The target was a beta-ketoacyl synthase-like N-terminal domain-containing protein from Spirochaetales.

Target sequence: MSGGICVSHTTAWAPGLVTPDDWKQWARGGKEIARTNDAPKLEYTDPLFRRRLSQISRMTIQVVHDELEKSNCGRTIRQVFVSCRGELAREFSVSKMLIEDKAVLPASFSLSVFNTPIALATLAFALHGGYTVMFPSKGNFRDAFAGACAPVLSGSEEQIMLVYADELPVEEYSGLRTESCIPFAFAALISAEPGTGISLTDMEDVPQEPATFLKQIILKDTSF

Starting minibinder sequence: SKEKEKKLTEELWDYHRQLQKLKQKMHDLLEAGADPKKIDDILKEIKKIGKKMKKIGKHSKSLKFFVKLRVEGEMKEAEMVKKLLEEQKKQ

Predicted complex (target, then binder):
Amino acid sequence: MSGGICVSHTTAWAPGLVTPDDWKQWARGGKEIARTNDAPKLEYTDPLFRRRLSQISRMTIQVVHDELEKSNCGRTIRQVFVSCRGELAREFSVSKMLIEDKAVLPASFSLSVFNTPIALATLAFALHGGYTVMFPSKGNFRDAFAGACAPVLSGSEEQIMLVYADELPVEEYSGLRTESCIPFAFAALISAEPGTGISLTDMEDVPQEPATFLKQIILKDTSF
Amino acid sequence: SKEKEKKLTEELWDYHRQLQKLKQKMHDLLEAGADPKKIDDILKEIKKIGKKMKKIGKHSKSLKFFVKLRVEGEMKEAEMVKKLLEEQKKQ
């Protein structure tokens, strides 16, 4: 297996970062992501579809939307969704309802909470390529990234869409909040070298934290 | 100490991720119409993780609320899944 990969058409969303300059300042350490539950408005979706969506689902839908517009990639593209903490707000809400013996959504919906962000994005945009979900342990983003790249490096996929998202733990879970619990999402296209974008030849250069990875991409990507 | 509390918090995040993986696997099997025995095996694994989380909750007042909510919620959800499988069996 020879060659590296290229990362292109990166899109991102986070509370408190709006403009490309905001993101560049963040990458340089001059600005911070707001640690709030703010989320994208999703005006391009059906109001009923976007009702009661979690922060992570809203951010995932937004970066996928922006990716499809920026790259104009086809609807058969395969996605790899990476999350370190998953759907915390929805899990809290479902757990509370179950404990209180209230009516609960159909079992299939309850059981799909963990893949919900990417599943909703595929529904919103009629994506047909399928997706896989990865939940790396703390400090293991590199392993998830390497796994996401495998289809491209093997040649079984010409390109994939990598999507990362994590939400801020709900206030009721404040005891679990650590300094690394910042809410943000990004999407990017991954293809084999040679290609468009930023070349990553050695997987050991991939950081173990998603935020560090995104900062590196932003600083190298003059078109961001 | 702060180091002990930080270690327990990270351990609890690891259990949370294990639960997420198991529930995703269970969802995929239910969608595929898989053997209910495979679903039951996953529910047993979830229960084992819940017991380990309870031990963490006993050693940390700040994490106790999350552990109680999550473990009780997972057990109630397991009951719901078993009931769903029984209803499908009667058809």

Every structure and binding outcome described here was computed, and none was measured in an experiment.

## Candidate 1

The first candidate combined W13E, K23F, G73F and E74N. In the starting binder, W13 lay against target R85, L88, P169 and L176, and K23 paired with target E91 and touched F114. Binder G73 grazed target S95, L98 and I99, while E74 sat near the like-charged target E91.

The combination was expected to hurt binding greatly. No reliable complex was predicted, but replacing a broad indole ring with a short carboxylate plausibly removed an anchor.

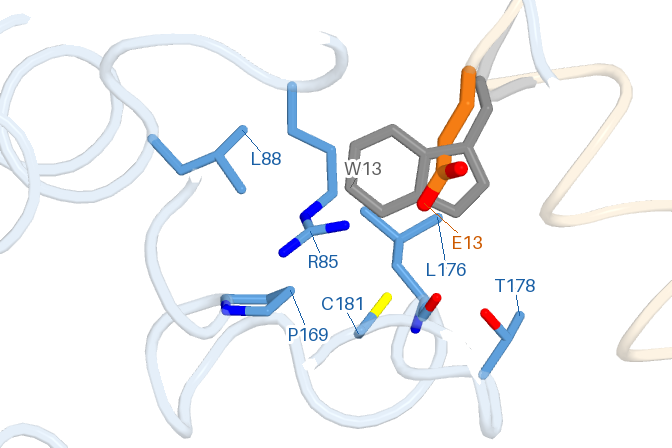
W13E is overlaid on the earlier pose near target R85, L88, P169 and L176, with the old side chain gray, the new one orange and target residues blue. The close-ups each come from a single predicted structure, whose polar contacts are dashed; the text counts only contacts that most of the models share.

## Candidate 2

The starting design, still the incumbent, next received W13Q, Q20K, K21L and F66W. Besides W13 and its patch, these involved binder Q20 and K21, both on target F135, and binder F66, on target Y173 and L176.

These substitutions were expected to hurt badly, and the binder could not be placed with confidence. Losing W13 was again a suspect, though its effect could not be separated from the others.

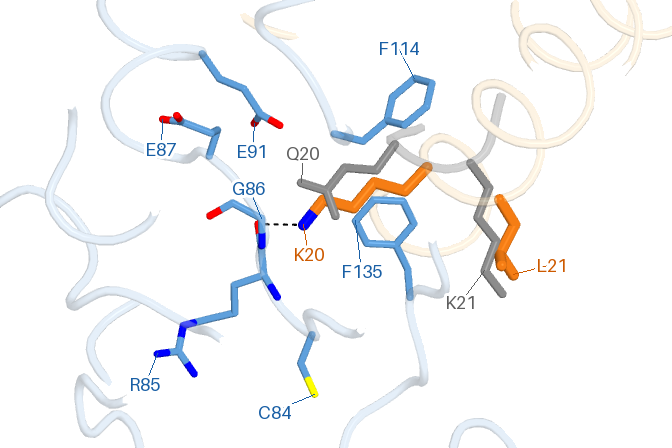
Q20K and K21L are shown with target R85, E91, F114 and F135.

## Candidate 3

H16S, R17Y and H27K all fell in the binder's first helix. H16 and R17 had hydrogen-bonded to the target backbone at R85 and C84, respectively, while H27 only brushed target S112 and N115.

The set was expected to hurt severely, and no dependable pose emerged. Backbone hydrogen bonds demand precise reach and direction, which a short serine and a rigid tyrosine may have failed to supply.

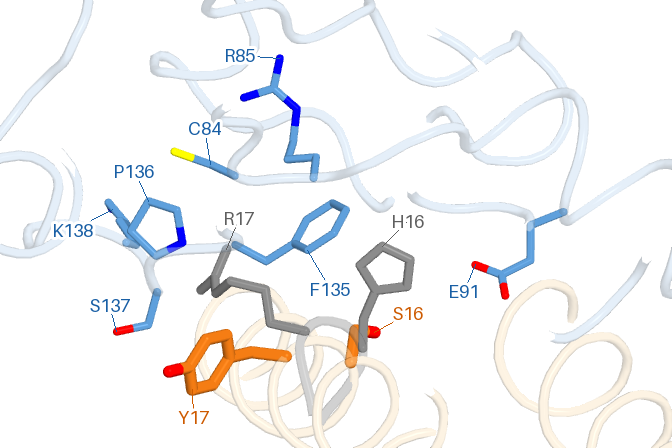
R17Y and H16S appear beside target C84, R85, F135 and S137.

## Candidate 4

This candidate carried R17E, F66D and K76I. Binder R17 had contacted target C84 and S137, F66 had covered target Y173 and L176, and K76 had leaned on target L98.

Together they were expected to hurt a great deal, leaving the binding mode uncertain. Possible reasons were that a glutamate side chain cannot donate arginine's hydrogen bond and that aspartate is costly to bury against a nonpolar surface.

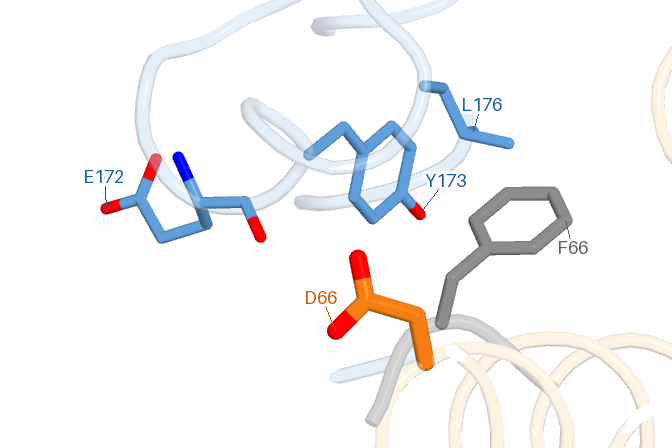
F66D is overlaid on the earlier pose beside target E172, Y173 and L176.

## Candidate 5

E10W, Q24N and F66M came next. Binder E10 had formed a salt bridge with target K138, Q24 had no consistent partner, and F66 had rested on target Y173 and L176.

The substitutions were expected to hurt considerably. W10 scarcely reached target K138, although M66 kept the phenylalanine's partners and N24 met target V133. Binder R17 moved its backbone hydrogen bond from target C84 to F135. The lost salt bridge or aromatic ring may have mattered, but the contacts did not clearly explain so large a setback.

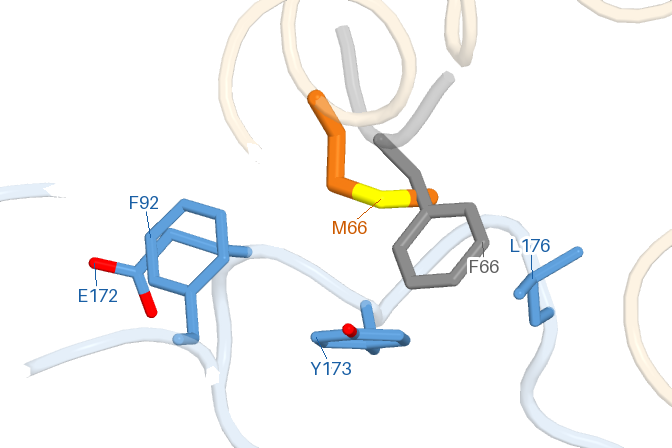
F66M is shown among target F92, E172, Y173 and L176.

## Candidate 6

Here the substitutions were T9Y, K23I and E77V. Binder T9 had touched target L176, K23 had made its salt bridge with target E91, and E77 had lain against target L98.

This combination was expected to help greatly, and it became the incumbent. The binder shifted, bringing I23 and V77 onto target F109, while Y9 covered target G175 and L176. Binder Q24 gained target V113, H27 gained target F109 and S110, and E74 no longer sat close to target E91. Exchanging charged side chains for nonpolar ones around F109 probably outweighed the lost salt bridge, though no substitution was tested alone.

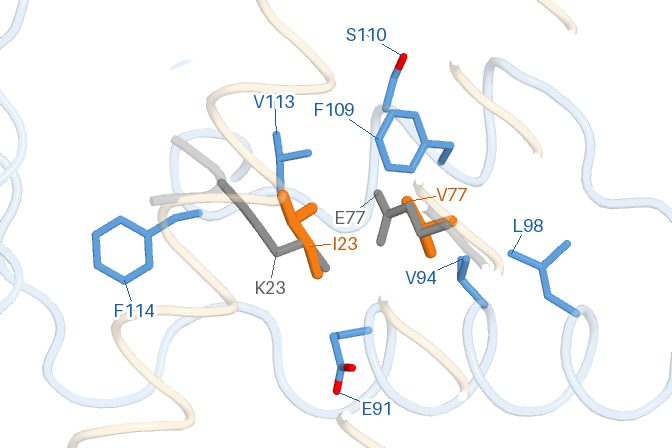
E77V and K23I are drawn with target E91, L98, F109 and F114.

## Candidate 7

G57A, G73N and V81I were added to the new incumbent. G57, in the binder's second helix, had no lasting target contact. In the third, G73 grazed target S95 and I99, and V81 touched target F109.

They were expected to hurt sharply, and the prediction gave no trustworthy pose. Both replacements of G73 had now accompanied such a result, suggesting, without proving, that there was little room for a side chain.

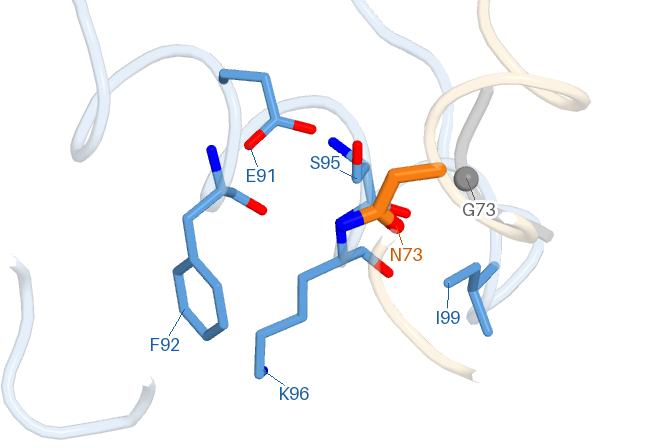
G73N is overlaid on the earlier pose near target F92, S95 and I99.

## Candidate 8

This candidate joined W13E with Q24T and E72V. Binder W13 had covered target R85, L88 and L176. Q24 had touched target V113 and hydrogen-bonded to the backbone of target F114 and N115, and E72 had contacted target I99.

The changes were expected to hurt. V72 stayed on target I99, but E13 and T24 made only glancing contacts. Both shorter side chains probably fell short of the surfaces their predecessors had reached.

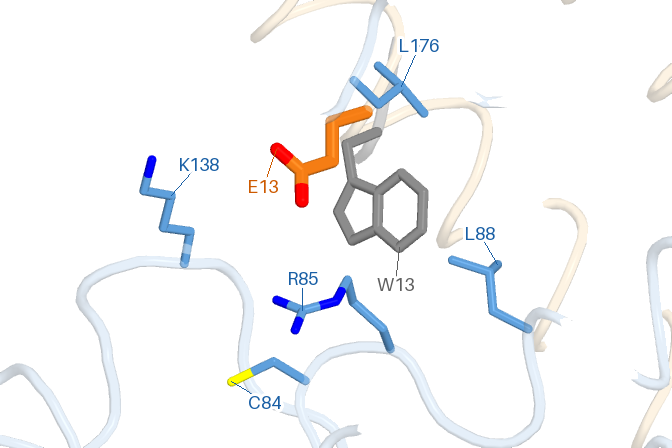
W13E appears with target R85, L88, K138 and L176.

## Candidate 9

W13I, F66Y and E72V altered the tryptophan on target R85, L88 and L176, the phenylalanine on target Y173 and L176, and the glutamate on target I99.

Combining them was expected to hurt heavily. The pose shifted, with I13 leaving target R85 and L88, and Y66 leaving target L176. Binder I23 also lost target F109, and Q24 lost target V113. Reshaping one end of the interface seemed to have loosened the other.

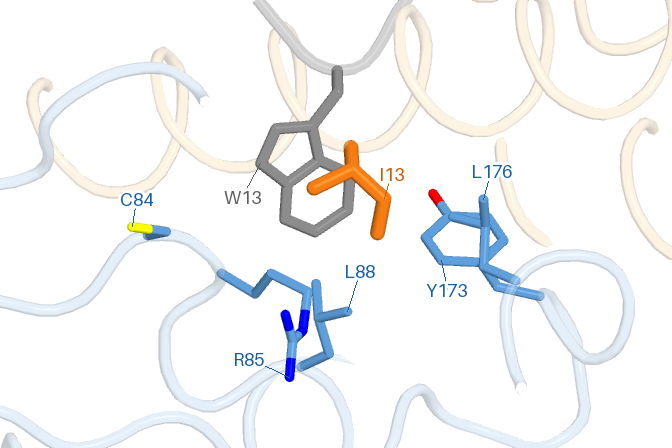
W13I is shown beside target R85, L88, Y173 and L176.

## Candidate 10

The next set was W13L, K76H and L84M. W13 had occupied its usual patch, K76 had touched target L98 and paired with target D101, and L84 had skimmed target P106.

The set was expected to hurt by a wide margin. H76 met target L98 and I99 but lost the salt bridge, M84 settled on target P106, and L13 hardly reached target R85. Hydrophobicity alone apparently could not replace tryptophan's broad, flat ring.

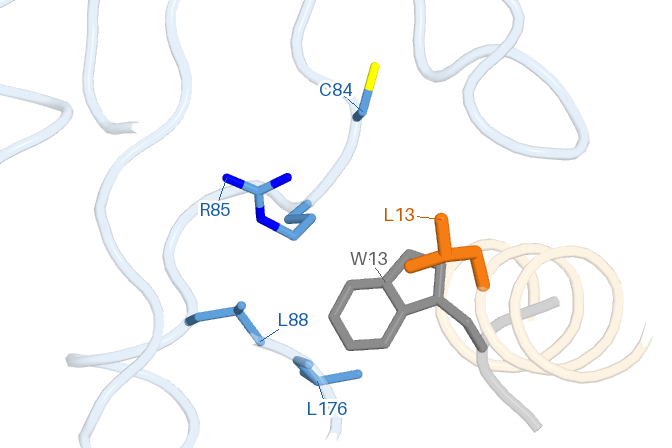
W13L is drawn with target C84, R85, L88 and L176.

## Candidate 11

E10L, L30P and E72Q were tried together. In the incumbent, E10 had no regular partner, L30 lay on target F109, and E72 lay on target I99.

These were expected to hurt greatly. With no reliable pose, contacts could not explain why, but proline lacks the backbone amide hydrogen that a helix uses and may have distorted the first helix.

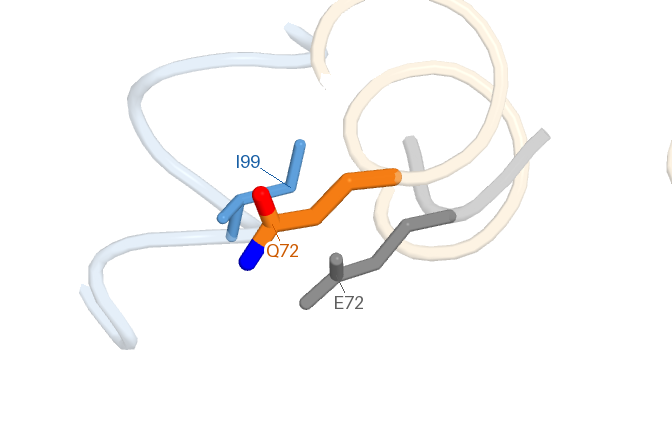
E72Q is overlaid on the earlier pose next to target I99.

## Candidate 12

Y9T restored the starting threonine, alongside E31M, L69M and K76L. Binder Y9 had contacted target G175 and L176, and E31 had brushed target S110. L69 had touched target F92 and Y173, while K76 had engaged target L98 and D101.

The substitutions were expected to help, and all were carried forward. M69 kept the leucine's partners and added target S95, K96 and I99. L76 covered target L98 and I99, T9 touched target L176 and T178, and M31 made no persistent contact. Fuller nonpolar coverage of the target helix bearing I99 was a likely benefit.

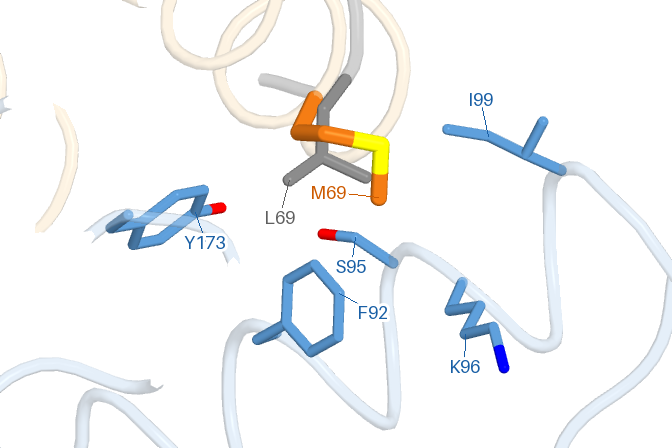
L69M is shown against target F92, S95, K96, I99 and Y173.

## Candidate 13

F66L, M80R and L84M all lay in the binder's third helix. F66 had rested on target Y173 and L176, M80 on target V104 and F109, and L84 lightly on target P106.

This group was expected to hurt. L66 retained its neighbors and added target F92, but R80 lost target F109 and M84 had no steady partner. Binder H16 also moved from target R85 to Y173. A charged group at position 80 probably suited that nonpolar patch poorly.

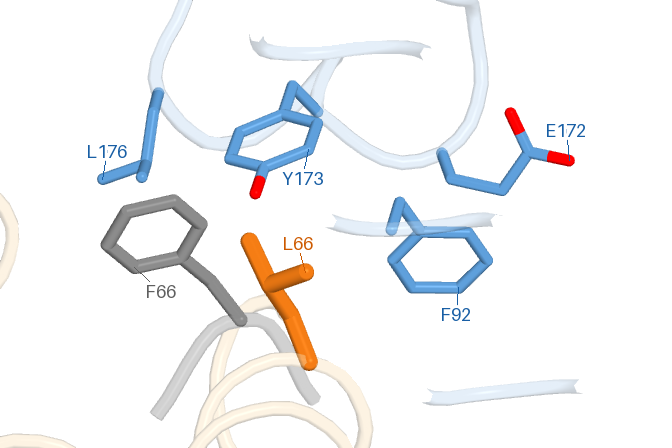
F66L appears among target F92, E172, Y173 and L176.

## Candidate 14

This candidate introduced Q20V, M69S and V81G. Binder Q20 had bonded to the target R85 backbone and touched target F114 and F135. M69 had stretched from target F92 to I99, and V81 had met target F109.

The three were expected to hurt substantially. V20 kept both phenylalanine contacts without the hydrogen bond, S69 reached only target Y173, and G81 lost contact. Binder Q24 also released target V113 and N115. The smaller side chains likely left the interface underfilled.

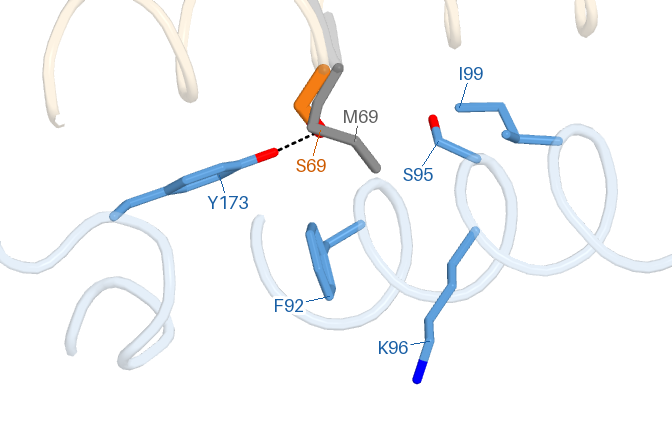
M69S is drawn with target F92, S95, I99 and Y173.

## Candidate 15

L63K, R70P, E72H and L76F followed. Binder L63 had touched target L176, R70 had formed a salt bridge with target E91, E72 had touched target I99, and L76 had covered target L98 and I99.

Taken together, they were expected to hurt. K63, H72 and F76 kept the same partners, but P70 lost the salt bridge and binder H16 lost target R85. The missing charge pair and a proline within the helix were plausible causes.

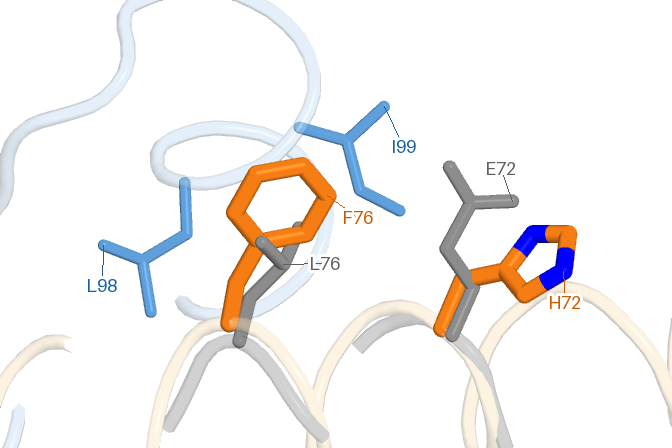
L76F and E72H are shown beside target L98 and I99.

## Candidate 16

The substitutions here were E5Y, Q20M and V77Q. Binder E5 had no stable contact, Q20 had engaged target R85, F114 and F135, and V77 had sat on target L98 and F109.

Expected to help, this set became the incumbent. Y5 hydrogen-bonded to the target G175 backbone, and M20 lay against target E91 and F114. Q77 kept the valine's partners, added target V94 and hydrogen-bonded to target E91 and S95. Glutamine plausibly suited this boundary between polar and nonpolar surface, though the gain belonged to the whole set.

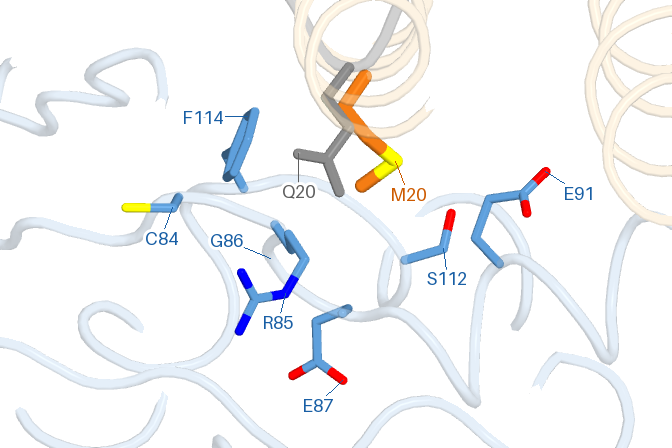
Q20M appears with target R85, E91 and F114.

## Candidate 17

H27M, M69D and Q77K were combined. Binder H27 had touched target F109, S110 and V113, hydrogen-bonding to S110. M69 had spanned target F92, S95, K96, I99 and Y173, and Q77 had bonded to target E91 and S95.

The combination was expected to hurt severely. M27 kept its neighbors without the hydrogen bond, and D69 retained only target F92 and Y173. K77 formed a salt bridge with target E91, which apparently could not offset those losses and the probable cost of burying aspartate.

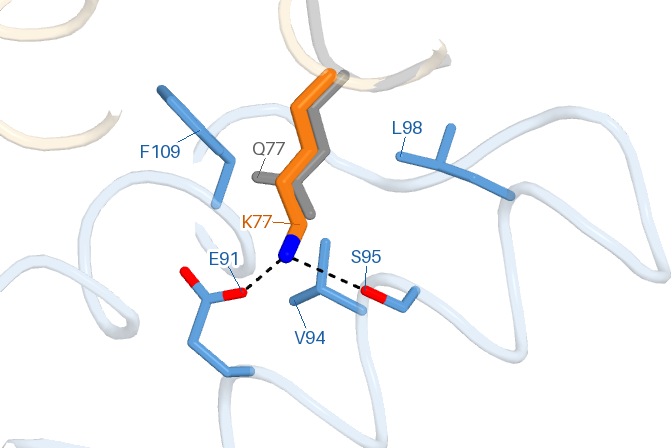
Q77K is shown with target E91, V94, S95, L98 and F109.

## The resulting design

Candidate 16 was the best overall. It differed from the start by E5Y, Q20M, K23I, E31M, L69M, K76L and E77Q, which together were expected to help binding greatly, and its interface was predicted with confidence.

Final sequence: SKEKYKKLTEELWDYHRQLMKLIQKMHDLLMAGADPKKIDDILKEIKKIGKKMKKIGKHSKSLKFFVKMRVEGEMLQAEMVKKLLEEQKKQ

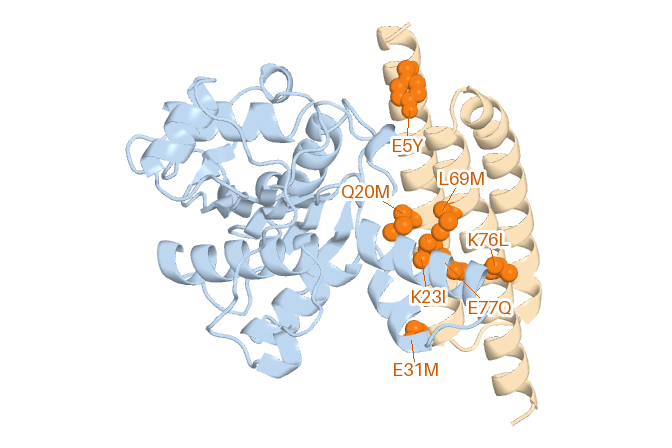
The whole complex is shown with the target pale blue, the binder pale orange and side chains that differ from the start as orange spheres.

## What the predictions favored

On the binder's first helix, the predictions favored tryptophan at position 13, against target R85, L88, P169 and L176. Every candidate that replaced it fared worse. They also favored retaining the hydrogen-bonding side chains H16, R17, Q24 and H27, which engaged target R85, F135, N115 and S110, respectively.

On the third helix, they favored phenylalanine at 66 against target Y173 and L176, a long nonpolar side chain at 69 across target F92 and I99, and leucine at 76 on target L98 and I99. Target F109 was best served by nonpolar binder residues at 23, 80 and 81, with a neutral glutamine at 77 that could both pack and hydrogen-bond.

Because substitutions always came in groups, each preference remained an inference. Within that limit, the predictions argued against shrinking binder positions 13 or 69, placing charge at 66, 69 or 80, enlarging G73, and putting proline into either contacting helix.